Tuning a nanobody against barrier-to-autointegration factor

Target, barrier-to-autointegration factor from a protostome: MSYNNPTTSQKHRDFTSEPMRNKSVNALPGVGGVLGERLKTSGYSKAKNVLGEYLVRDENKASFQGWMKDQVGANQKQSGDTYNSLQEYQRNFL

Starting nanobody: QVQLVESGGGLVQVGGSLRLSCVVSGSIPSRYILGWYRQAPGKRREMVADIFSSGDIFYAGSVKGRFTISRDNAKKTSYLQMNNVKPEDTGVYYCRLLQRLSYWGQGTQVTVSS

Modelled complex:
Amino acid sequence: MSYNNPTTSQKHRDFTSEPMRNKSVNALPGVGGVLGERLKTSGYSKAKNVLGEYLVRDENKASFQGWMKDQVGANQKQSGDTYNSLQEYQRNFL
Amino acid sequence: QVQLVESGGGLVQVGGSLRLSCVVSGSIPSRYILGWYRQAPGKRREMVADIFSSGDIFYAGSVKGRFTISRDNAKKTSYLQMNNVKPEDTGVYYCRLLQRLSYWGQGTQVTVSS
Repeated sequence: MSYNNPTTSQKHRDFTSEPMRNKSVNALPGVGGVLGERLKTSGYSKAKNVLGEYLVRDENKASFQGWMKDQVGANQKQSGDTYNSLQEYQRNFL
Repeated sequence: QVQLVESGGGLVQVGGSLRLSCVVSGSIPSRYILGWYRQAPGKRREMVADIFSSGDIFYAGSVKGRFTISRDNAKKTSYLQMNNVKPEDTGVYYCRLLQRLSYWGQGTQVTVSS
């Protein structure tokens, strides 16, 4: 049986299905053009740089979302999508 | 440019208390995150506490209830009050200022002895 899972996007599936290596921060689910440019300006040009902030917060979702909100003005859905993708990435590859 | 200087580290007995200070100098904007991070021997650097521009505070689970972060904006100083310290609190403690870039202090050693 196949059906679309409405809680995951194609971007989420693409990001979590292979090693991130040196992918742009814009490859992260929840990070579009505007947030991506703000993250780059803040020194987070690669997805792995954002993964670093995820890891140092010991997988604390509230702290991670607070960081994205405070640094680049991410809303709760945007930062939640990013968090969920990094959590799944960690399970798959780390 | 921004410079951070930690102080207050040293030897402390298990169950004791210690207060770390971080003085931020240089030109800083009105909005930034101040935090304390630590690195124990054989472990990666981890968040201990962050205080955000909003005033929200987050602690690592291992220190919640024992440590308190605060800041004095007039003095451009962050404080970490460490109470009821445990051997696992031993490590180098770093002050972090995050705005557009991440700035780190040189670190101050905290050693918890029995």

The site on the target was largely helical. It included the charged residues Glu53, Arg57 and Asp70, nonpolar surface at Val56, Gly66 and Trp67, and a loop carrying Tyr44. Numbering runs sequentially along each chain, without an antibody scheme. All structures and binding effects here were inferred by computation, not observed in experiments.

Every change was made in the nanobody, and each variant was compared with the best design so far, called the template.

1. Asp50→Ala/Phe52→Tyr/Ser54→Thr, all in CDR2, gave a large predicted loss. In the template, Asp50 formed a salt bridge with target Arg57, Phe52 lay against target Gly66 and Trp67, and Ser54 grazed target Asp70. The variant could not be placed reliably on the target. Losing the salt bridge was a plausible cause, though the three changes could not be separated.

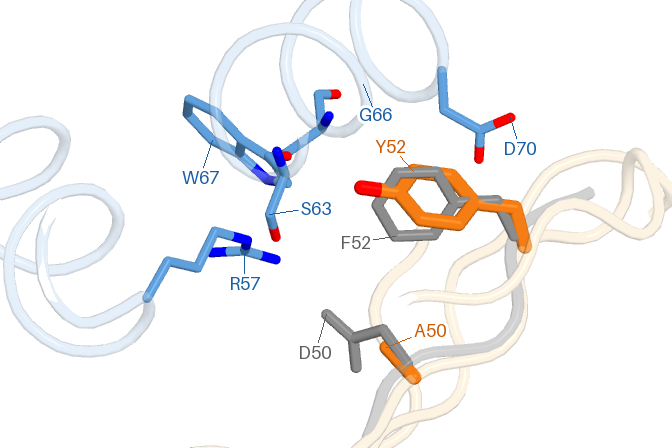
Phe52→Tyr and Asp50→Ala overlaid on the template's pose near target Arg57, Gly66 and Trp67, with old side chains gray, new ones orange and target residues blue. Dashes in these pictures mark polar contacts in a single prediction; the description keeps to bonds found in a majority of the models.

2. Arg96→Glu, in CDR3, was predicted to diminish binding sharply. Arg96 had formed a salt bridge with target Glu53 while sitting near the like-charged target Arg57. No dependable pose emerged. Glutamate might have suited Arg57, but it probably turned the attraction to Glu53 into repulsion.

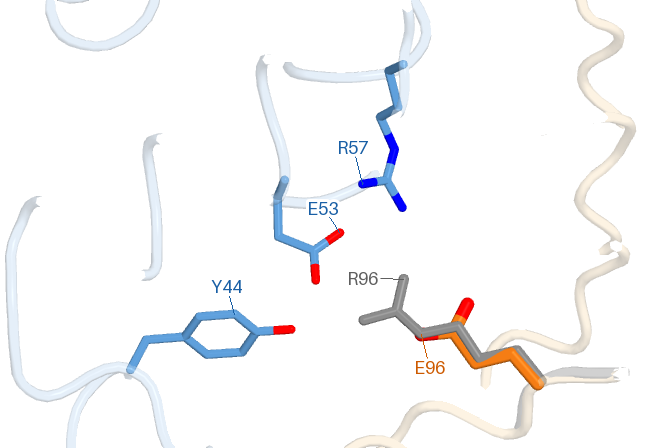
Arg96→Glu overlaid on the template's pose, with target Tyr44, Glu53 and Arg57.

3. With Phe58→Tyr/Leu98→Gly/Arg100→Gly, the modelled interaction got stronger, and this became the template. In CDR2, Tyr58 kept the packing on target Ala62 and Ser63 and added Gly66. In CDR3, Leu98 and Arg100 had only brushed the target. Gly98 also made little contact, but Gly100 formed a backbone hydrogen bond to target Tyr44. Shedding two bulky side chains may have let the loop settle closer, although no change was tested alone.

Elsewhere, nanobody Arg31 gained a hydrogen bond to the backbone of target Asp70, and Ile33 shifted from Asp70 to Trp67. Framework Met47 traded a backbone hydrogen bond with target Val56 for packing on Ser63.

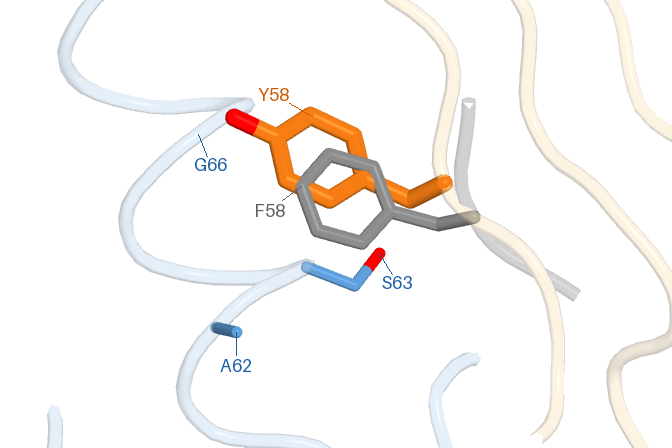
Phe58→Tyr beside target Ala62, Ser63 and Gly66.

4. Arg96→Tyr was predicted to be very harmful, and the model found no convincing complex. Tyrosine is large and can donate a hydrogen bond, but it lacks the positive charge that had paired with target Glu53.

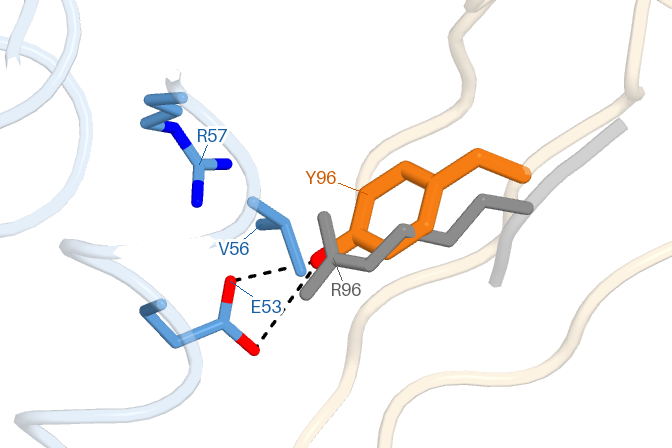
Arg96→Tyr with target Glu53, Val56 and Arg57.

5. Arg96→Lys also brought a large predicted loss. Lysine kept the charge, yet the binding arrangement became uncertain. The salt bridge to target Glu53 may therefore have depended on arginine's longer reach and its flat guanidinium group, which can donate several hydrogen bonds at once.

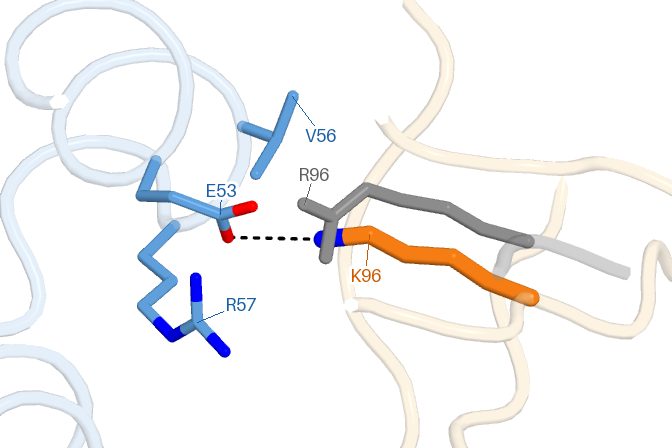
Arg96→Lys with target Glu53, Val56 and Arg57.

6. Phe52→Ser/Arg96→Val/Gly100→Asn made the modelled interaction much weaker, leaving no trustworthy pose. It removed the ring covering target Gly66, Trp67 and Asp70, took away the partner of target Glu53, and put a side chain where the backbone bonded to target Tyr44. Judging by the single changes, losing Arg96 could have been enough.

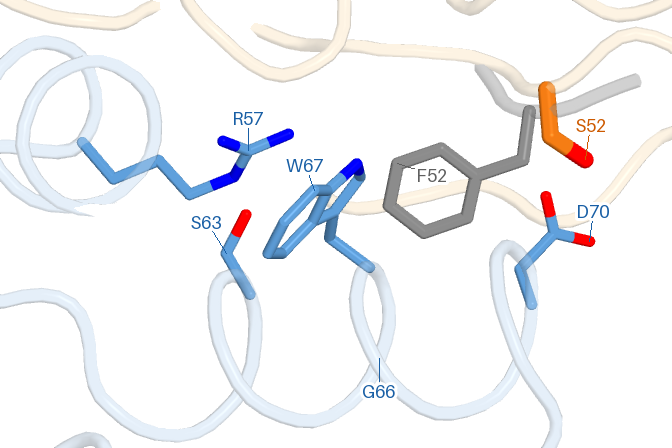
Phe52→Ser overlaid on the template's pose, with target Gly66, Trp67 and Asp70.

7. Pro29→Gly, in CDR1, was predicted to boost binding and was carried forward. Neither residue touched the target consistently, so contacts did not explain the result. Swapping a rigid proline for a flexible glycine may have helped the loop position its other residues.

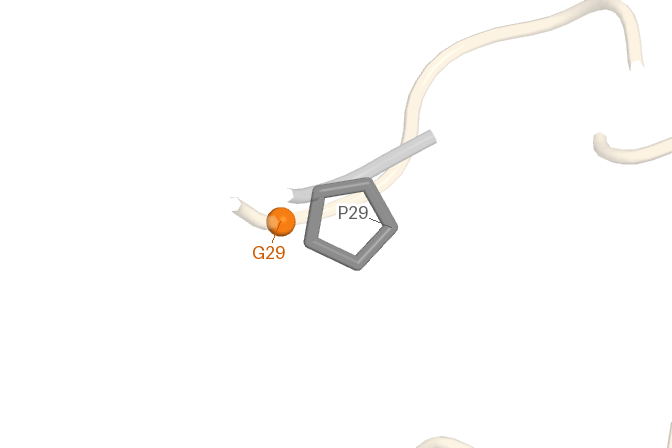
Pro29→Gly, with no target residue near enough to be drawn.

8. For Tyr58→Phe/Arg96→Tyr/Ser102→Leu, the result was a steep predicted loss. In the current template, Tyr58 hydrogen-bonded to target Asn60 and packed on Asn60 and Ser63, while Ser102 in CDR3 only skimmed target Val56. The variant had no reliable placement. Arg96→Tyr had already done similar damage alone, so little could be learned about the other two changes.

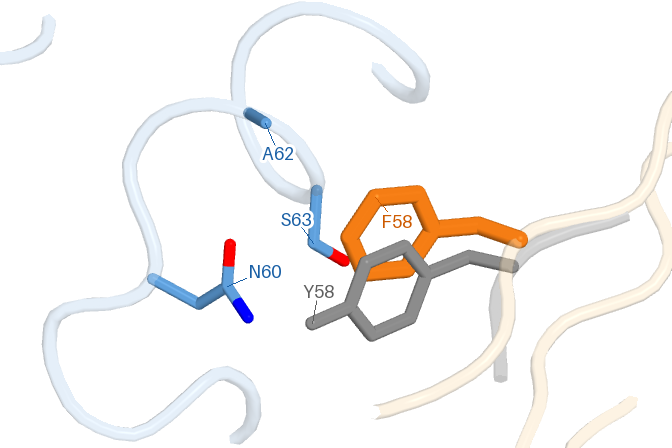
Tyr58→Phe beside target Asn60, Ala62 and Ser63.

9. Phe52→Leu was predicted to be harmless but no real improvement, so the template stayed. Leucine kept the packing on target Asp70 and gave up Gly66 and Trp67. Nanobody Tyr58 lost its contacts with target Asn60, while Met47 gained a backbone hydrogen bond to target Asp58. An aromatic ring at position 52 appeared dispensable, at least with another hydrophobic side chain in its place.

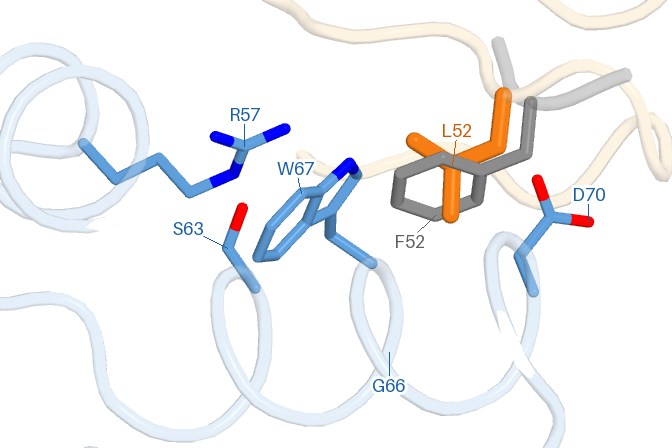
Phe52→Leu with target Gly66, Trp67 and Asp70.

10. Phe52→Leu/Ser53→Lys was predicted to diminish binding greatly, and no credible pose was found. Since the leucine had been tolerated alone, the lysine or the combination was the likely cause. Nanobody Ser53 had hydrogen-bonded to target Asp70. Lysine offered that acid an opposite charge, but may have been too long to fit where the small hydroxyl had sat.

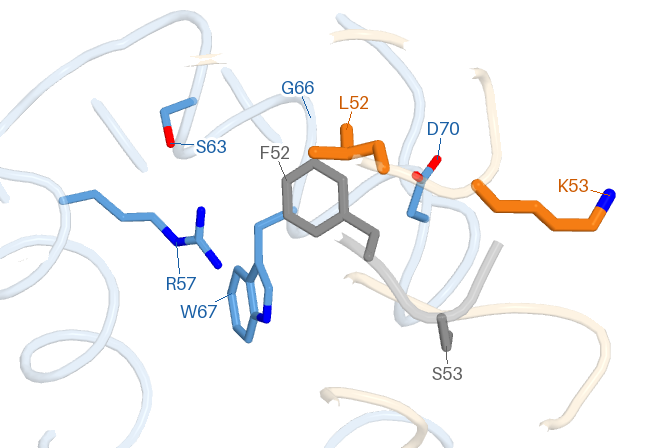
Phe52→Leu and Ser53→Lys near target Gly66, Trp67 and Asp70.

11. Under Arg31→Phe/Gly100→Ser, the modelled interaction got far weaker. Arg31 in CDR1 had hydrogen-bonded to the backbone of target Gln71, and the Gly100 backbone to target Tyr44 and Asn49. The variant's position could not be resolved. Phenylalanine has no side-chain donor, and serine may have disturbed the close approach of CDR3, so either could have been responsible.

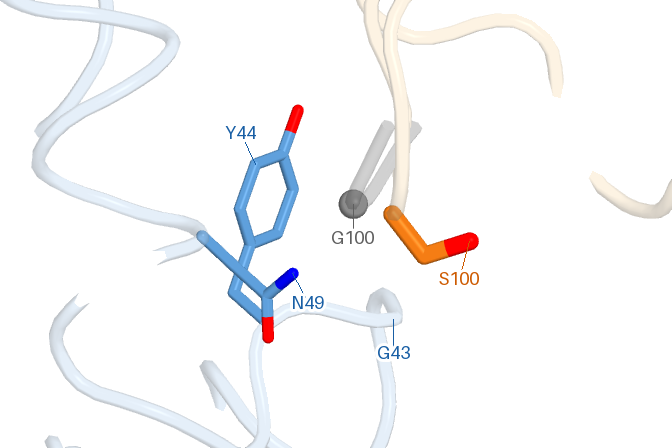
Gly100→Ser overlaid on the template's pose, with target Gly43, Tyr44 and Asn49.

12. Asp50→Asn/Phe52→Thr/Arg96→Asn was predicted to be severely harmful and yielded no dependable complex. Asparagines can hydrogen-bond, but cannot replace the salt bridges to target Arg57 and Glu53. Threonine also offered less surface for covering target Gly66 and Trp67. The share due to each change remained unknown.

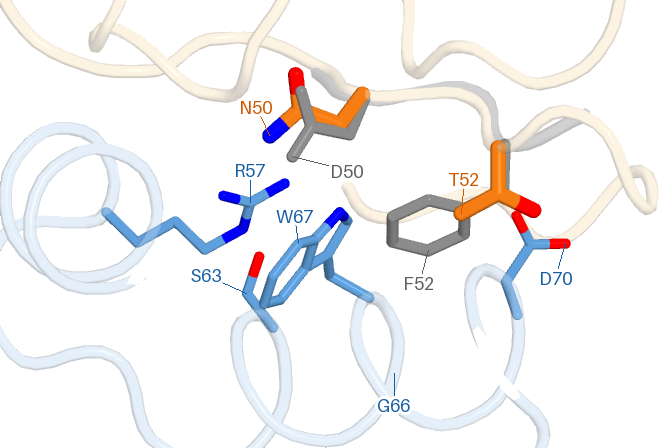
Phe52→Thr and Asp50→Asn overlaid on the template's pose, with target Arg57, Gly66 and Trp67.

13. Tyr58→Phe/Gly100→Arg produced a large predicted loss, with no well-defined pose. Both were returns to starting residues. One removed the hydroxyl available to target Asn60, and the other put a long side chain where the backbone met target Tyr44 and Asn49. Crowding at position 100 was a possible explanation, though that change was not isolated.

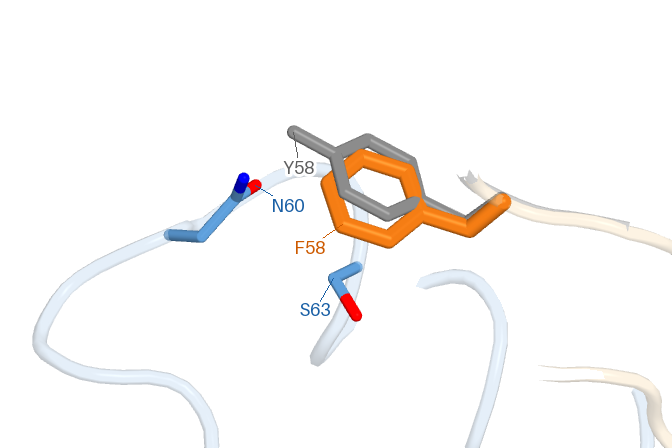
Tyr58→Phe overlaid on the template's pose, with target Asn60 and Ser63.

14. Ile33→Val/Tyr58→Phe gave a predicted gain and became the template. In CDR1, Ile33 had been making only glancing contact with target Glu53, Arg57 and Trp67, whereas the smaller valine packed on Trp67, perhaps fitting its ring better. Phe58 kept target Ser63 and lost Asn60. Neither change could be credited alone, but the Asn60 hydrogen bond was evidently expendable, which pointed to Gly100→Arg as the likelier problem in variant 13.

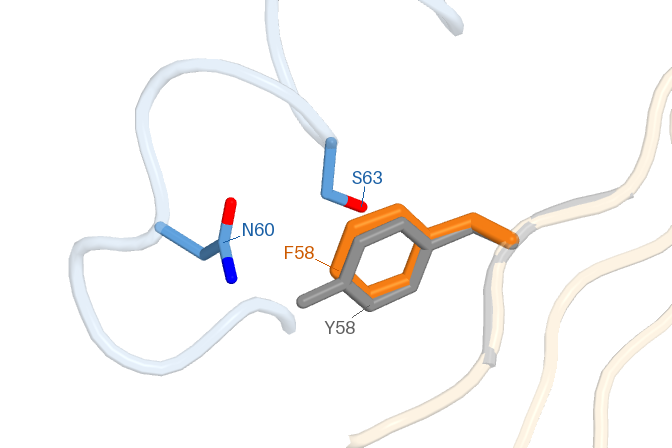
Tyr58→Phe beside target Asn60 and Ser63.

15. Ser54→His/Gly100→Met was predicted to diminish binding substantially. By now nanobody Ser54 held target Asp70 through both backbone and side-chain hydrogen bonds, and Gly100 still bonded to target Tyr44 and Asn49. The variant could not be positioned with confidence. Both changes added bulk at close backbone contacts, where there may have been little room.

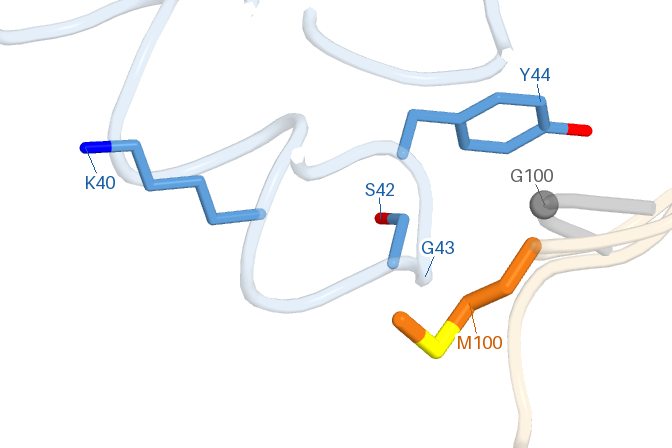
Gly100→Met overlaid on the template's pose, with target Ser42, Gly43 and Tyr44.

16. Ser54→Tyr/Arg96→Ile left the modelled interaction much weaker and its geometry uncertain. Tyrosine carries its hydroxyl much farther out than serine, so it was unlikely to reproduce the bond to target Asp70. Isoleucine could not pair with target Glu53, which alone might have accounted for the result.

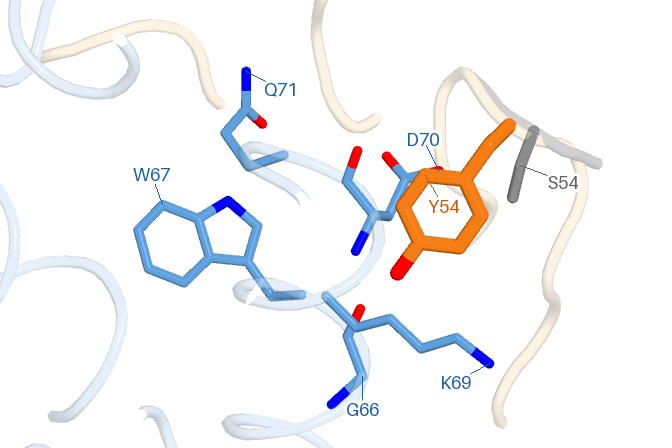
Ser54→Tyr overlaid on the template's pose, with target Trp67, Asp70 and Gln71.

17. Gly98→Ser/Gly100→Ala ended in a large predicted loss. Here the contacts could be followed. Ser98 made hydrogen bonds to target Tyr44 and Glu53, which glycine had only grazed. Ala100, however, lost the backbone bonds to target Tyr44 and Asn49 and merely brushed Ser42, Gly43 and Tyr44.

Farther away, nanobody Arg31 and Val33 lost their packing on target Gln71 and Trp67, and a hydrogen bond to target Asp70 passed from Ser54 to Ser53. Even these small side chains seemed to unsettle the wider fit, outweighing the new bonds.

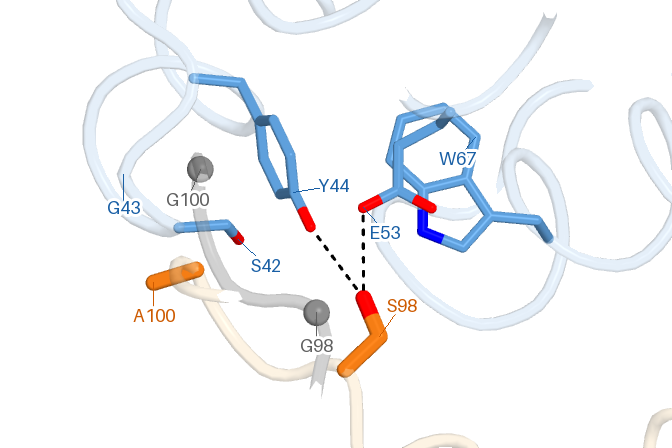
Gly98→Ser and Gly100→Ala with target Ser42, Gly43, Tyr44 and Glu53.

Variant 14 was the best design overall: QVQLVESGGGLVQVGGSLRLSCVVSGSIGSRYVLGWYRQAPGKRREMVADIFSSGDIFYAGSVKGRFTISRDNAKKTSYLQMNNVKPEDTGVYYCRLGQGLSYWGQGTQVTVSS

It differed from the start by Pro29→Gly/Ile33→Val/Leu98→Gly/Arg100→Gly, with position 58 back at phenylalanine. Together these gave a large predicted gain, although confidence in the modelled interface was only moderate.

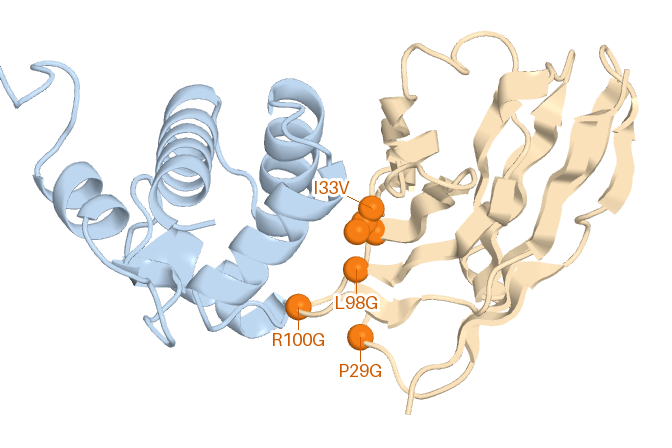
The final complex, with the target pale blue, the nanobody pale orange and side chains that differ from the start as orange spheres.

For this target, the predictions favored complementary charges: nanobody Arg96 against target Glu53, and Asp50 against target Arg57. The evidence was firmest for Arg96, where even lysine was predicted to be harmful, while Asp50 was only changed alongside other residues. Target Asp70 was held by nanobody Arg31 and the small, polar Ser54, and framework Arg44 added a salt bridge to target Asp58.

Around these pairs, the models favored hydrophobic packing: Val33 on target Trp67, phenylalanine or leucine at 52, an aromatic ring at 58 against target Ser63, and framework Tyr37 and Met47 on target Val56 and Arg57. They also favored glycine at 29, 98 and 100, with the backbone of Gln99 and Gly100 bonding to target Tyr44, and that of Gly100 to Asn49 as well. The changes to avoid were any replacement of Arg96 and, on evidence from combined changes, removing the charge at 31 or 50, adding bulk at 53 or 54, or giving position 100 a side chain.